The target is a bacterial DUF433 domain-containing protein.

Target sequence: MNLLDRIVVVPDVRFGKPCVRGTRITVGDVLGYLAGGMSEDEILQDFPQLERDDIRACLASRSRL

Starting minibinder sequence: SPIYTKPELQILGEDVVEYYESKGKTADSSVREIEDNGRKIYELTISVDGKSVSVKGDSEVSDLMENPELSSEENANFFDKLMNR

Structure prediction before any mutation:
Amino acid sequence: MNLLDRIVVVPDVRFGKPCVRGTRITVGDVLGYLAGGMSEDEILQDFPQLERDDIRACLASRSRL
Amino acid sequence: SPIYTKPELQILGEDVVEYYESKGKTADSSVREIEDNGRKIYELTISVDGKSVSVKGDSEVSDLMENPELSSEENANFFDKLMNR
């Protein structure tokens, strides 16, 4: 699966903000945690539904700003 | 039985607050650590227009936490029912 296939937009979920597939965790949430100094390992510990490639997908989507 | 993390509950709280604010209501959420039967878990509190409800971050909210496809309205309806008991 392409990394960006891990990111979905559903209008009724989080007001259409891009989320990690199968979760309500937005790309903005993940990038905000990283910017706040959390490591990838700490994020994965806090969010058992995430995989490392989900975090990488959030980072990849950032390049579209 | 599931036990949810503080950040997981904070995301649910943000989603629910955002929905209520979109309807013109004043809303807020908070998450605090509590002790429940000798274990440390988190508790989510939602406040809407001066009414508050709290739920434990365990099976009490698993229907929402395990079903991410639910709409923001459906999540808020869960809290509406709790506030109106």

Nothing here is measured: the structures and the effects on binding are all computed predictions.

The likely effect of Ile11Leu/Asp15Ala/Glu18Ile/Ser71Lys is that binding gets much weaker than in the starting design, which serves as the reference. In the reference, binder Ile11 rests against target Ile25 and Phe47, while binder Asp15 and Glu18 form salt bridges with target Arg24 and Lys17, respectively. The mutant cannot be placed reliably on the target. Removing two acids that face a basic surface is a plausible cause, though the four changes cannot be separated.

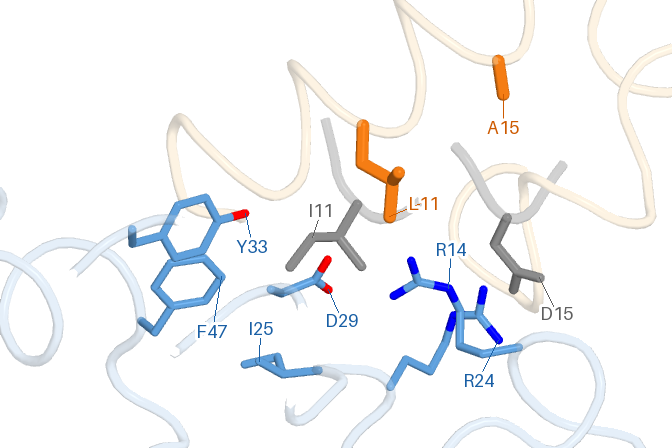
Ile11Leu and Asp15Ala, with old side chains in gray, new ones in orange, and target residues including Arg14, Arg24, Ile25 and Phe47 in blue. Here and below, any dashes link polar atoms that lie close in one sampled model; the text goes by what most predictions agree on, which may be fewer bonds.

For the Ser71Gly mutant, the predicted verdict is a roughly equivalent binder. This loop position only grazes the target with either residue. Binder Ser72 loses its hydrogen bond to target Arg24, but binder Ile11 and the backbone of binder Asn67 pick up contacts with that arginine, which may compensate. The change is not kept.

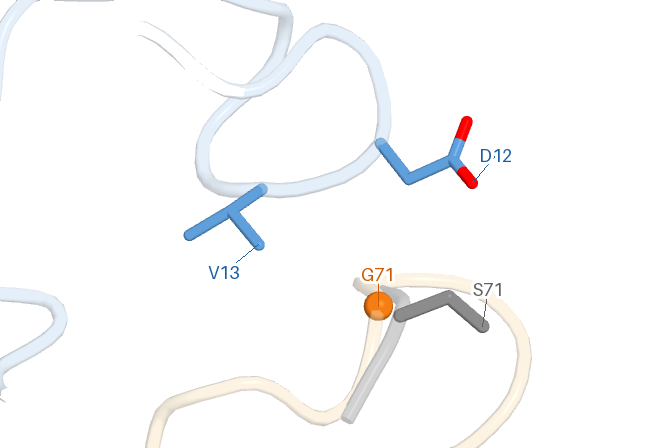
Ser71Gly beside target Asp12 and Val13.

For this binder, Ser1Glu/Pro68Ala/Leu70Val is predicted to hinder binding. Binder Pro68 lies in a loop against target Gly22, Thr23 and Arg24, and its backbone hydrogen bonds to the arginine. Alanine keeps only the Gly22 and Thr23 contacts, and binder Ser72 also loses its bond to Arg24. Binder Val70 retains the backbone bond that leucine makes to Arg24, and position 1 has no lasting contact, so suspicion falls on position 68. The reference stands.

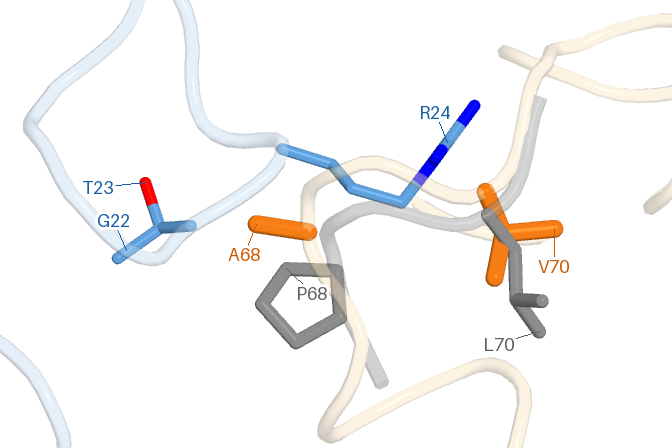
Pro68Ala and Leu70Val with target Gly22, Thr23 and Arg24.

Pro68Leu greatly weakens modelled binding to the target and is dropped. Like alanine, leucine touches target Gly22 and Thr23 but gives up both the packing and the backbone bond with target Arg24. A hydrophobic side chain is apparently not enough here. The proline ring probably holds the loop in a shape that presents its backbone to the arginine.

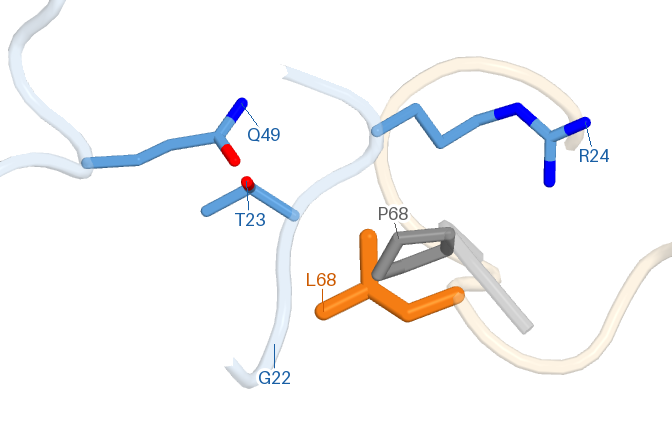
Pro68Leu with target Gly22, Thr23, Arg24 and Gln49.

Ser1Glu/Glu8Gln/Ser62Glu in the binder is predicted to strengthen binding to the target. In helix 1, Gln8 keeps the glutamate's contact with target Phe47 and adds a hydrogen bond to target Gln49. A neutral amide may also suit the neighbourhood of target Asp46 better than an acid does. Binder positions 1 and 62 make no stable contact, so Gln8 is the likeliest contributor, although it is not tested alone. This mutant becomes the reference.

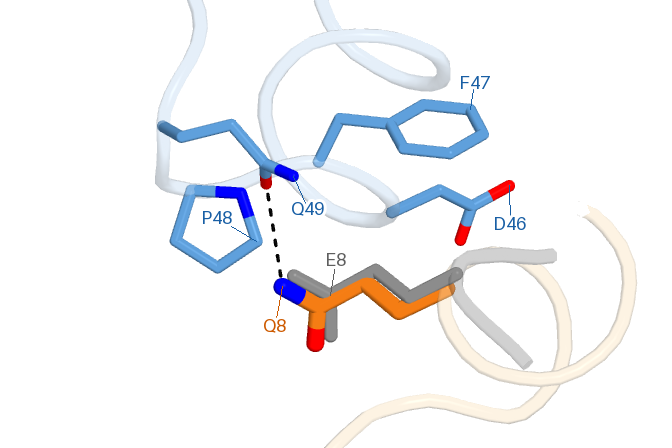
Glu8Gln with target Asp46, Phe47, Pro48 and Gln49.

The likely effect of Pro7Ala is that binding gets stronger. Both residues sit against target Asp46 and Phe47, so the contacts do not explain the gain. Perhaps the smaller, less constrained alanine lets the beginning of helix 1 settle more comfortably on this patch. Ala7 is carried forward in the reference.

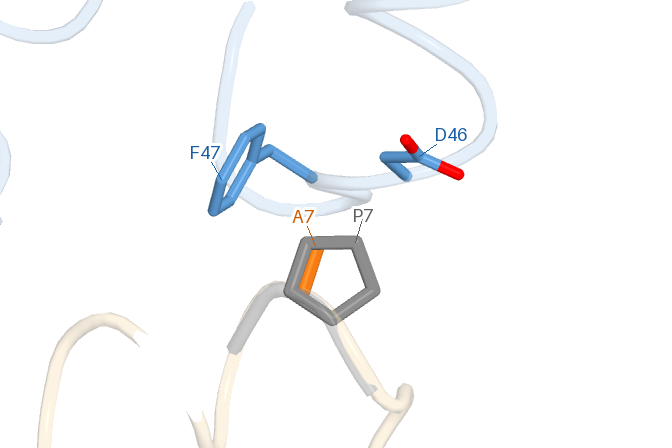
Pro7Ala with target Asp46 and Phe47.

For the Thr5His/Pro68Tyr/Ser72Lys mutant, the computed verdict is a severely impaired binder. In the reference, binder Thr5 hydrogen bonds to the backbone of target Asp46, binder Pro68 engages target Arg24, and binder Ser72 bonds to the backbone of target Asp12. All three become bulkier, and no dependable bound arrangement emerges. Losing the proline could be enough, given Pro68Leu, but the other changes may add to the damage. None is kept.

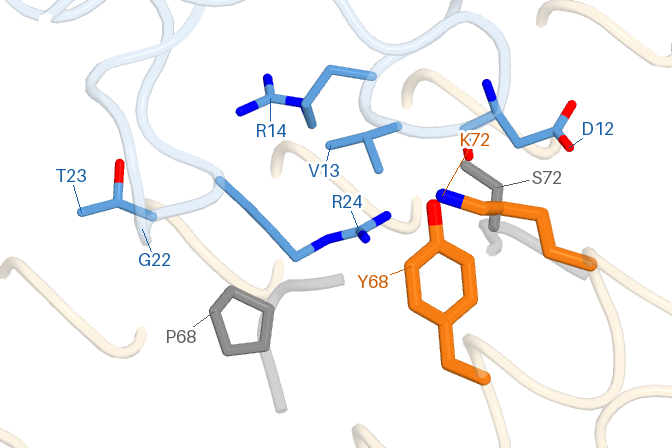
Pro68Tyr and Ser72Lys, laid onto the reference pose, near target Asp12, Gly22, Thr23 and Arg24.

For this binder, Leu70Pro is expected to hinder binding severely. Binder Leu70 hydrogen bonds to target Arg24 through its backbone, and with proline there the binder's position on the target becomes uncertain. Proline restricts backbone angles and lacks an amide hydrogen, so it may distort the same loop that it seems to support at position 68. The reference keeps leucine.

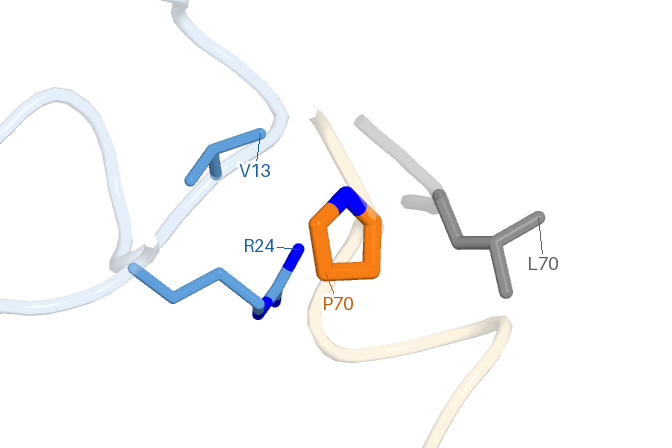
Leu70Pro, laid onto the reference pose, with target Val13 and Arg24.

Asp58Asn/Leu64Val/Asn75Leu/Lys81Arg strengthens predicted binding to the target. Of these binder positions, only 75 in helix 3 reaches the target, brushing Arg24 both before and after. Elsewhere, target Arg14 trades its salt bridge with binder Glu14 for one with binder Asp15. Direct contacts of the changed residues do not account for the gain, which may come from a subtle shift in how the binder's helices sit. All four changes enter the reference.

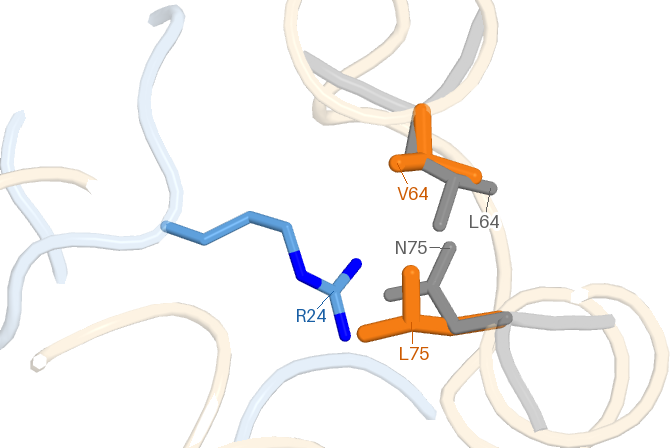
Asn75Leu and Leu64Val, shown with target Arg24.

The likely effect of Ser72Pro is that binding gets much weaker. Binder Ser72, in helix 3, hydrogen bonds to the backbone of target Asp12 through both its own backbone and its hydroxyl. Proline has neither an amide hydrogen nor a hydroxyl and merely leans on Asp12, which probably explains the loss. Target Arg14 also switches from binder Asp15 back to Glu14. Serine stays.

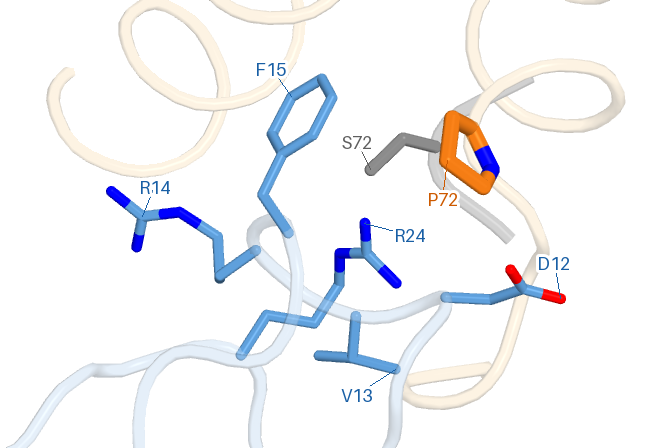
Ser72Pro with target Asp12, Val13, Arg14, Phe15 and Arg24.

For the Thr5Tyr/Glu14Lys/Glu18Asp/Leu70Gln mutant, the predicted verdict is a greatly impaired binder. Binder Tyr5 still touches target Asp46 and Pro48 but lacks threonine's hydrogen bond. The shorter binder Asp18 stays on target Phe15 and loses the salt bridges to target Arg14 and Lys17. Binder Lys14 turns a like-charge approach to target Asp29 into a salt bridge, yet sits near the positive target Arg14. Binder Gln70 keeps its backbone bond. The lost polar contacts plausibly outweigh the new one, and the reference is unchanged.

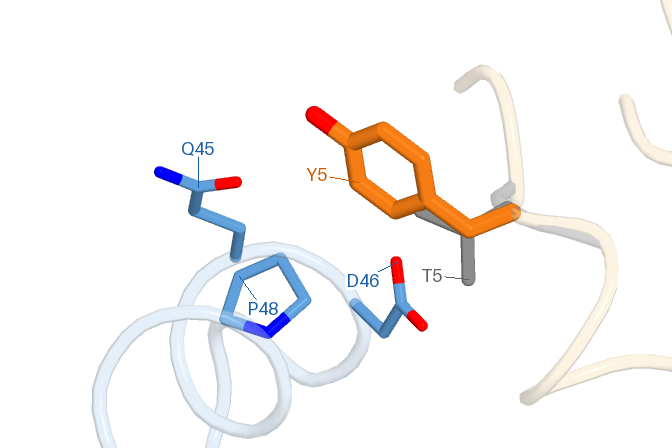
Thr5Tyr with target Gln45, Asp46 and Pro48.

For this binder, Ile11Met/Pro68Asn/Leu70Gln is computed to hinder binding strongly. Binder Met11 remains on target Phe47 and touches target Ile25 in place of Asp29, while binder Gln70 preserves the backbone bond to target Arg24. Binder Asn68 gains a hydrogen bond to the backbone of target Gly22 but lets go of Arg24. That echoes alanine and leucine at this position and makes the missing proline the leading suspect. The mutant is set aside.

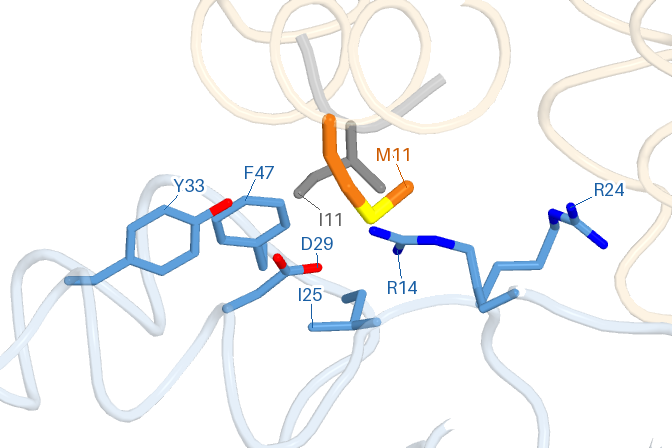
Ile11Met among target residues including Ile25, Asp29, Tyr33 and Phe47.

Glu18Leu/Tyr19Phe/Leu70Ala/Ser72Ile sharply weakens modelled binding to the target. Binder Leu18 still meets target Phe15 but cannot pair with target Arg14 or Lys17. Binder Ile72 keeps the backbone bond to target Asp12 without the hydroxyl bond, and binder Ser22 slips off Phe15. Binder Phe19 and Ala70 behave much like the residues they replace. The likely cost lies in swapping polar partners for hydrocarbon, which new contacts elsewhere do not repay. The reference stands.

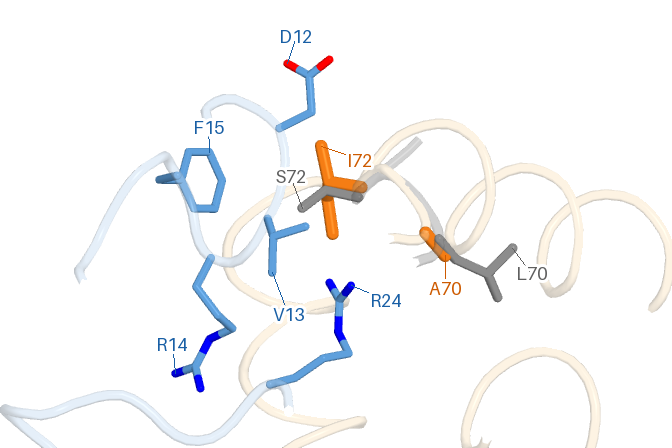
Ser72Ile and Leu70Ala near target Asp12, Val13, Arg14 and Arg24.

Glu21Arg in the binder is predicted to leave binding to the target about as it is. Neither side chain at this helix 1 position holds a contact with the target, which is probably why even a charge reversal is tolerated. The reference retains Glu21.

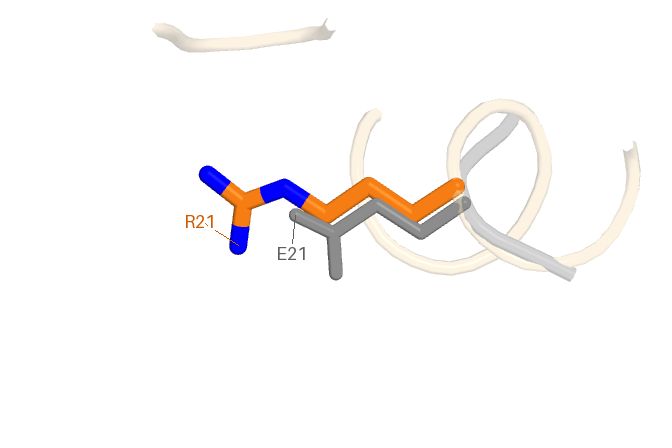
Glu21Arg, with no target residue close enough to be drawn.

The likely effect of Ala7Pro/Gln8Glu/Asn58Asp/Leu75Asn is that binding gets much weaker. All four changes restore starting residues. Binder Glu8 touches target Phe47 but loses glutamine's contact with target Pro48 and its hydrogen bond to target Gln49, and the hydroxyl bond from binder Ser72 to target Asp12 also disappears. The other three positions show no change in contacts. The result agrees with the earlier gain from Ala7 and hints again at a role for Gln8, without isolating either. The reversions are not adopted.

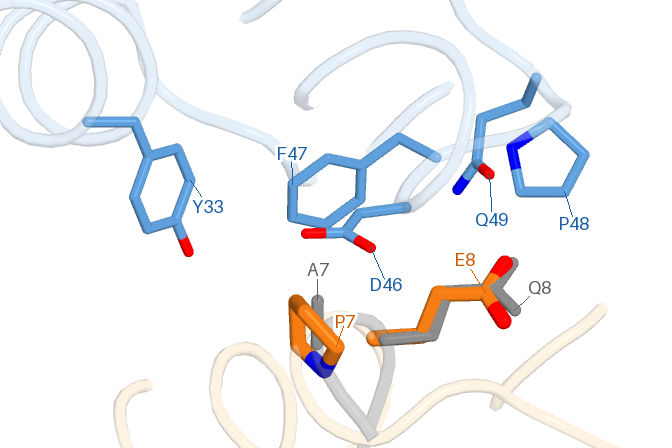
Gln8Glu and Ala7Pro with target Tyr33, Asp46, Phe47, Pro48 and Gln49.

For the Thr5Tyr/Ala7Ile/Tyr19Ile/Ser71Lys mutant, the computed verdict is a heavily impaired binder. No trustworthy complex is obtained, so only the old contacts offer clues. Binder Thr5 and Ala7 fit against the target stretch from Asp46 to Pro48, where larger side chains may crowd the surface. Binder Tyr19 and Ser71 make only glancing contacts, though a lysine at 71 would bring positive charge near target Arg24. The reference is retained.

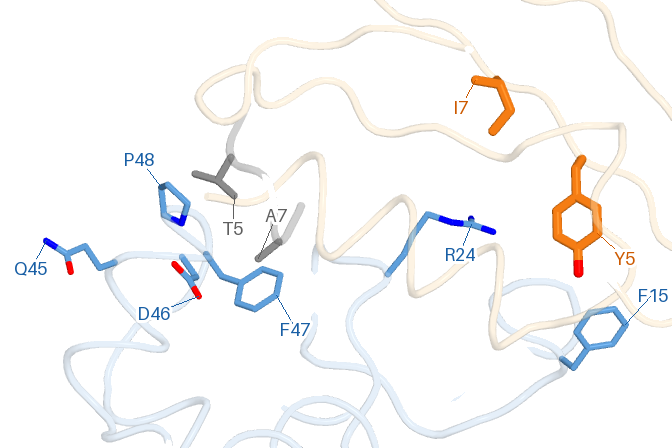
Thr5Tyr and Ala7Ile, laid onto the reference pose, near target Gln45, Asp46, Phe47 and Pro48.

For this binder, Gln8Phe/Glu14Ile/Ser22Tyr is expected to hinder binding greatly. Binder Phe8 spreads over target Phe47, Pro48 and Gln49 but cannot make glutamine's hydrogen bond. Binder Ile14 removes the like charge near target Asp29, binder Tyr22 stays on target Phe15, and binder Asp15 loses its salt bridge to target Arg14. Added hydrophobic bulk seems a poor substitute for these polar contacts, and the changes are not kept.

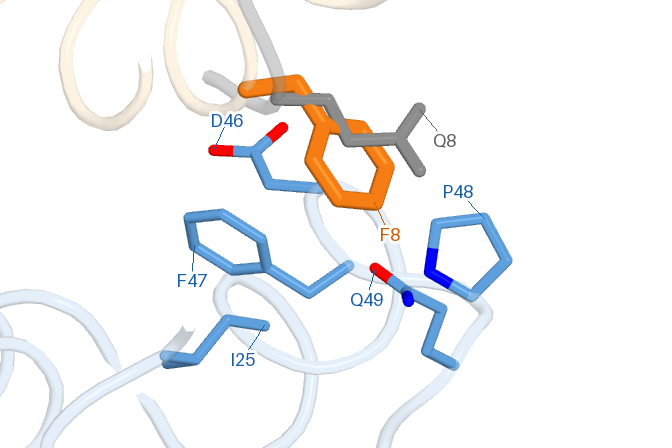
Gln8Phe with target Ile25, Asp46, Phe47, Pro48 and Gln49.

The best design overall is the starting binder with Ser1Glu/Pro7Ala/Glu8Gln/Asp58Asn/Ser62Glu/Leu64Val/Asn75Leu/Lys81Arg. It is predicted to bind far better than the start, and its interface is modelled with confidence.

Final sequence: EPIYTKAQLQILGEDVVEYYESKGKTADSSVREIEDNGRKIYELTISVDGKSVSVKGNSEVEDVMENPELSSEELANFFDRLMNR

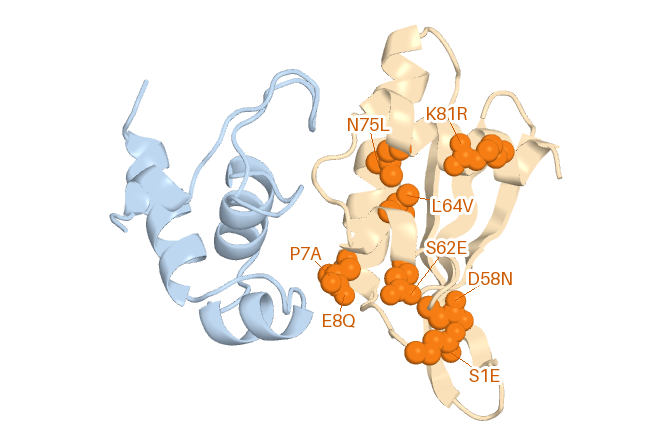
The whole final complex, with the target in pale blue, the binder in pale orange and the side chains that differ from the start as orange spheres.

Against the target stretch from Asp46 to Gln49, the predictions favor a binder with a compact hydrogen-bonding Thr5, a small Ala7, a neutral amide in Gln8 and a hydrophobic Ile11. Of these, only Ala7 is supported by a single change. Further along helix 1, they favor acids facing the target's basic residues: binder Asp15 pairs with target Arg14 and Arg24, and binder Glu18 has the length to reach target Arg14 and Lys17 while joining binder Ser22 against target Phe15.

Around the loop leading into helix 3, backbone geometry appears to matter most. The predictions favor binder Pro68 against target Gly22 to Arg24, and binder Ser72 for its bonds to the backbone of target Asp12. Binder position 70 keeps its backbone bond to target Arg24 with several side chains, though none is shown to improve on leucine. The changes to avoid in the binder are replacing Pro68, putting proline at 70 or 72 and, judging from combined changes, enlarging positions 5 and 7 or trading the polar contacts at 8, 15 and 18 for hydrophobic ones.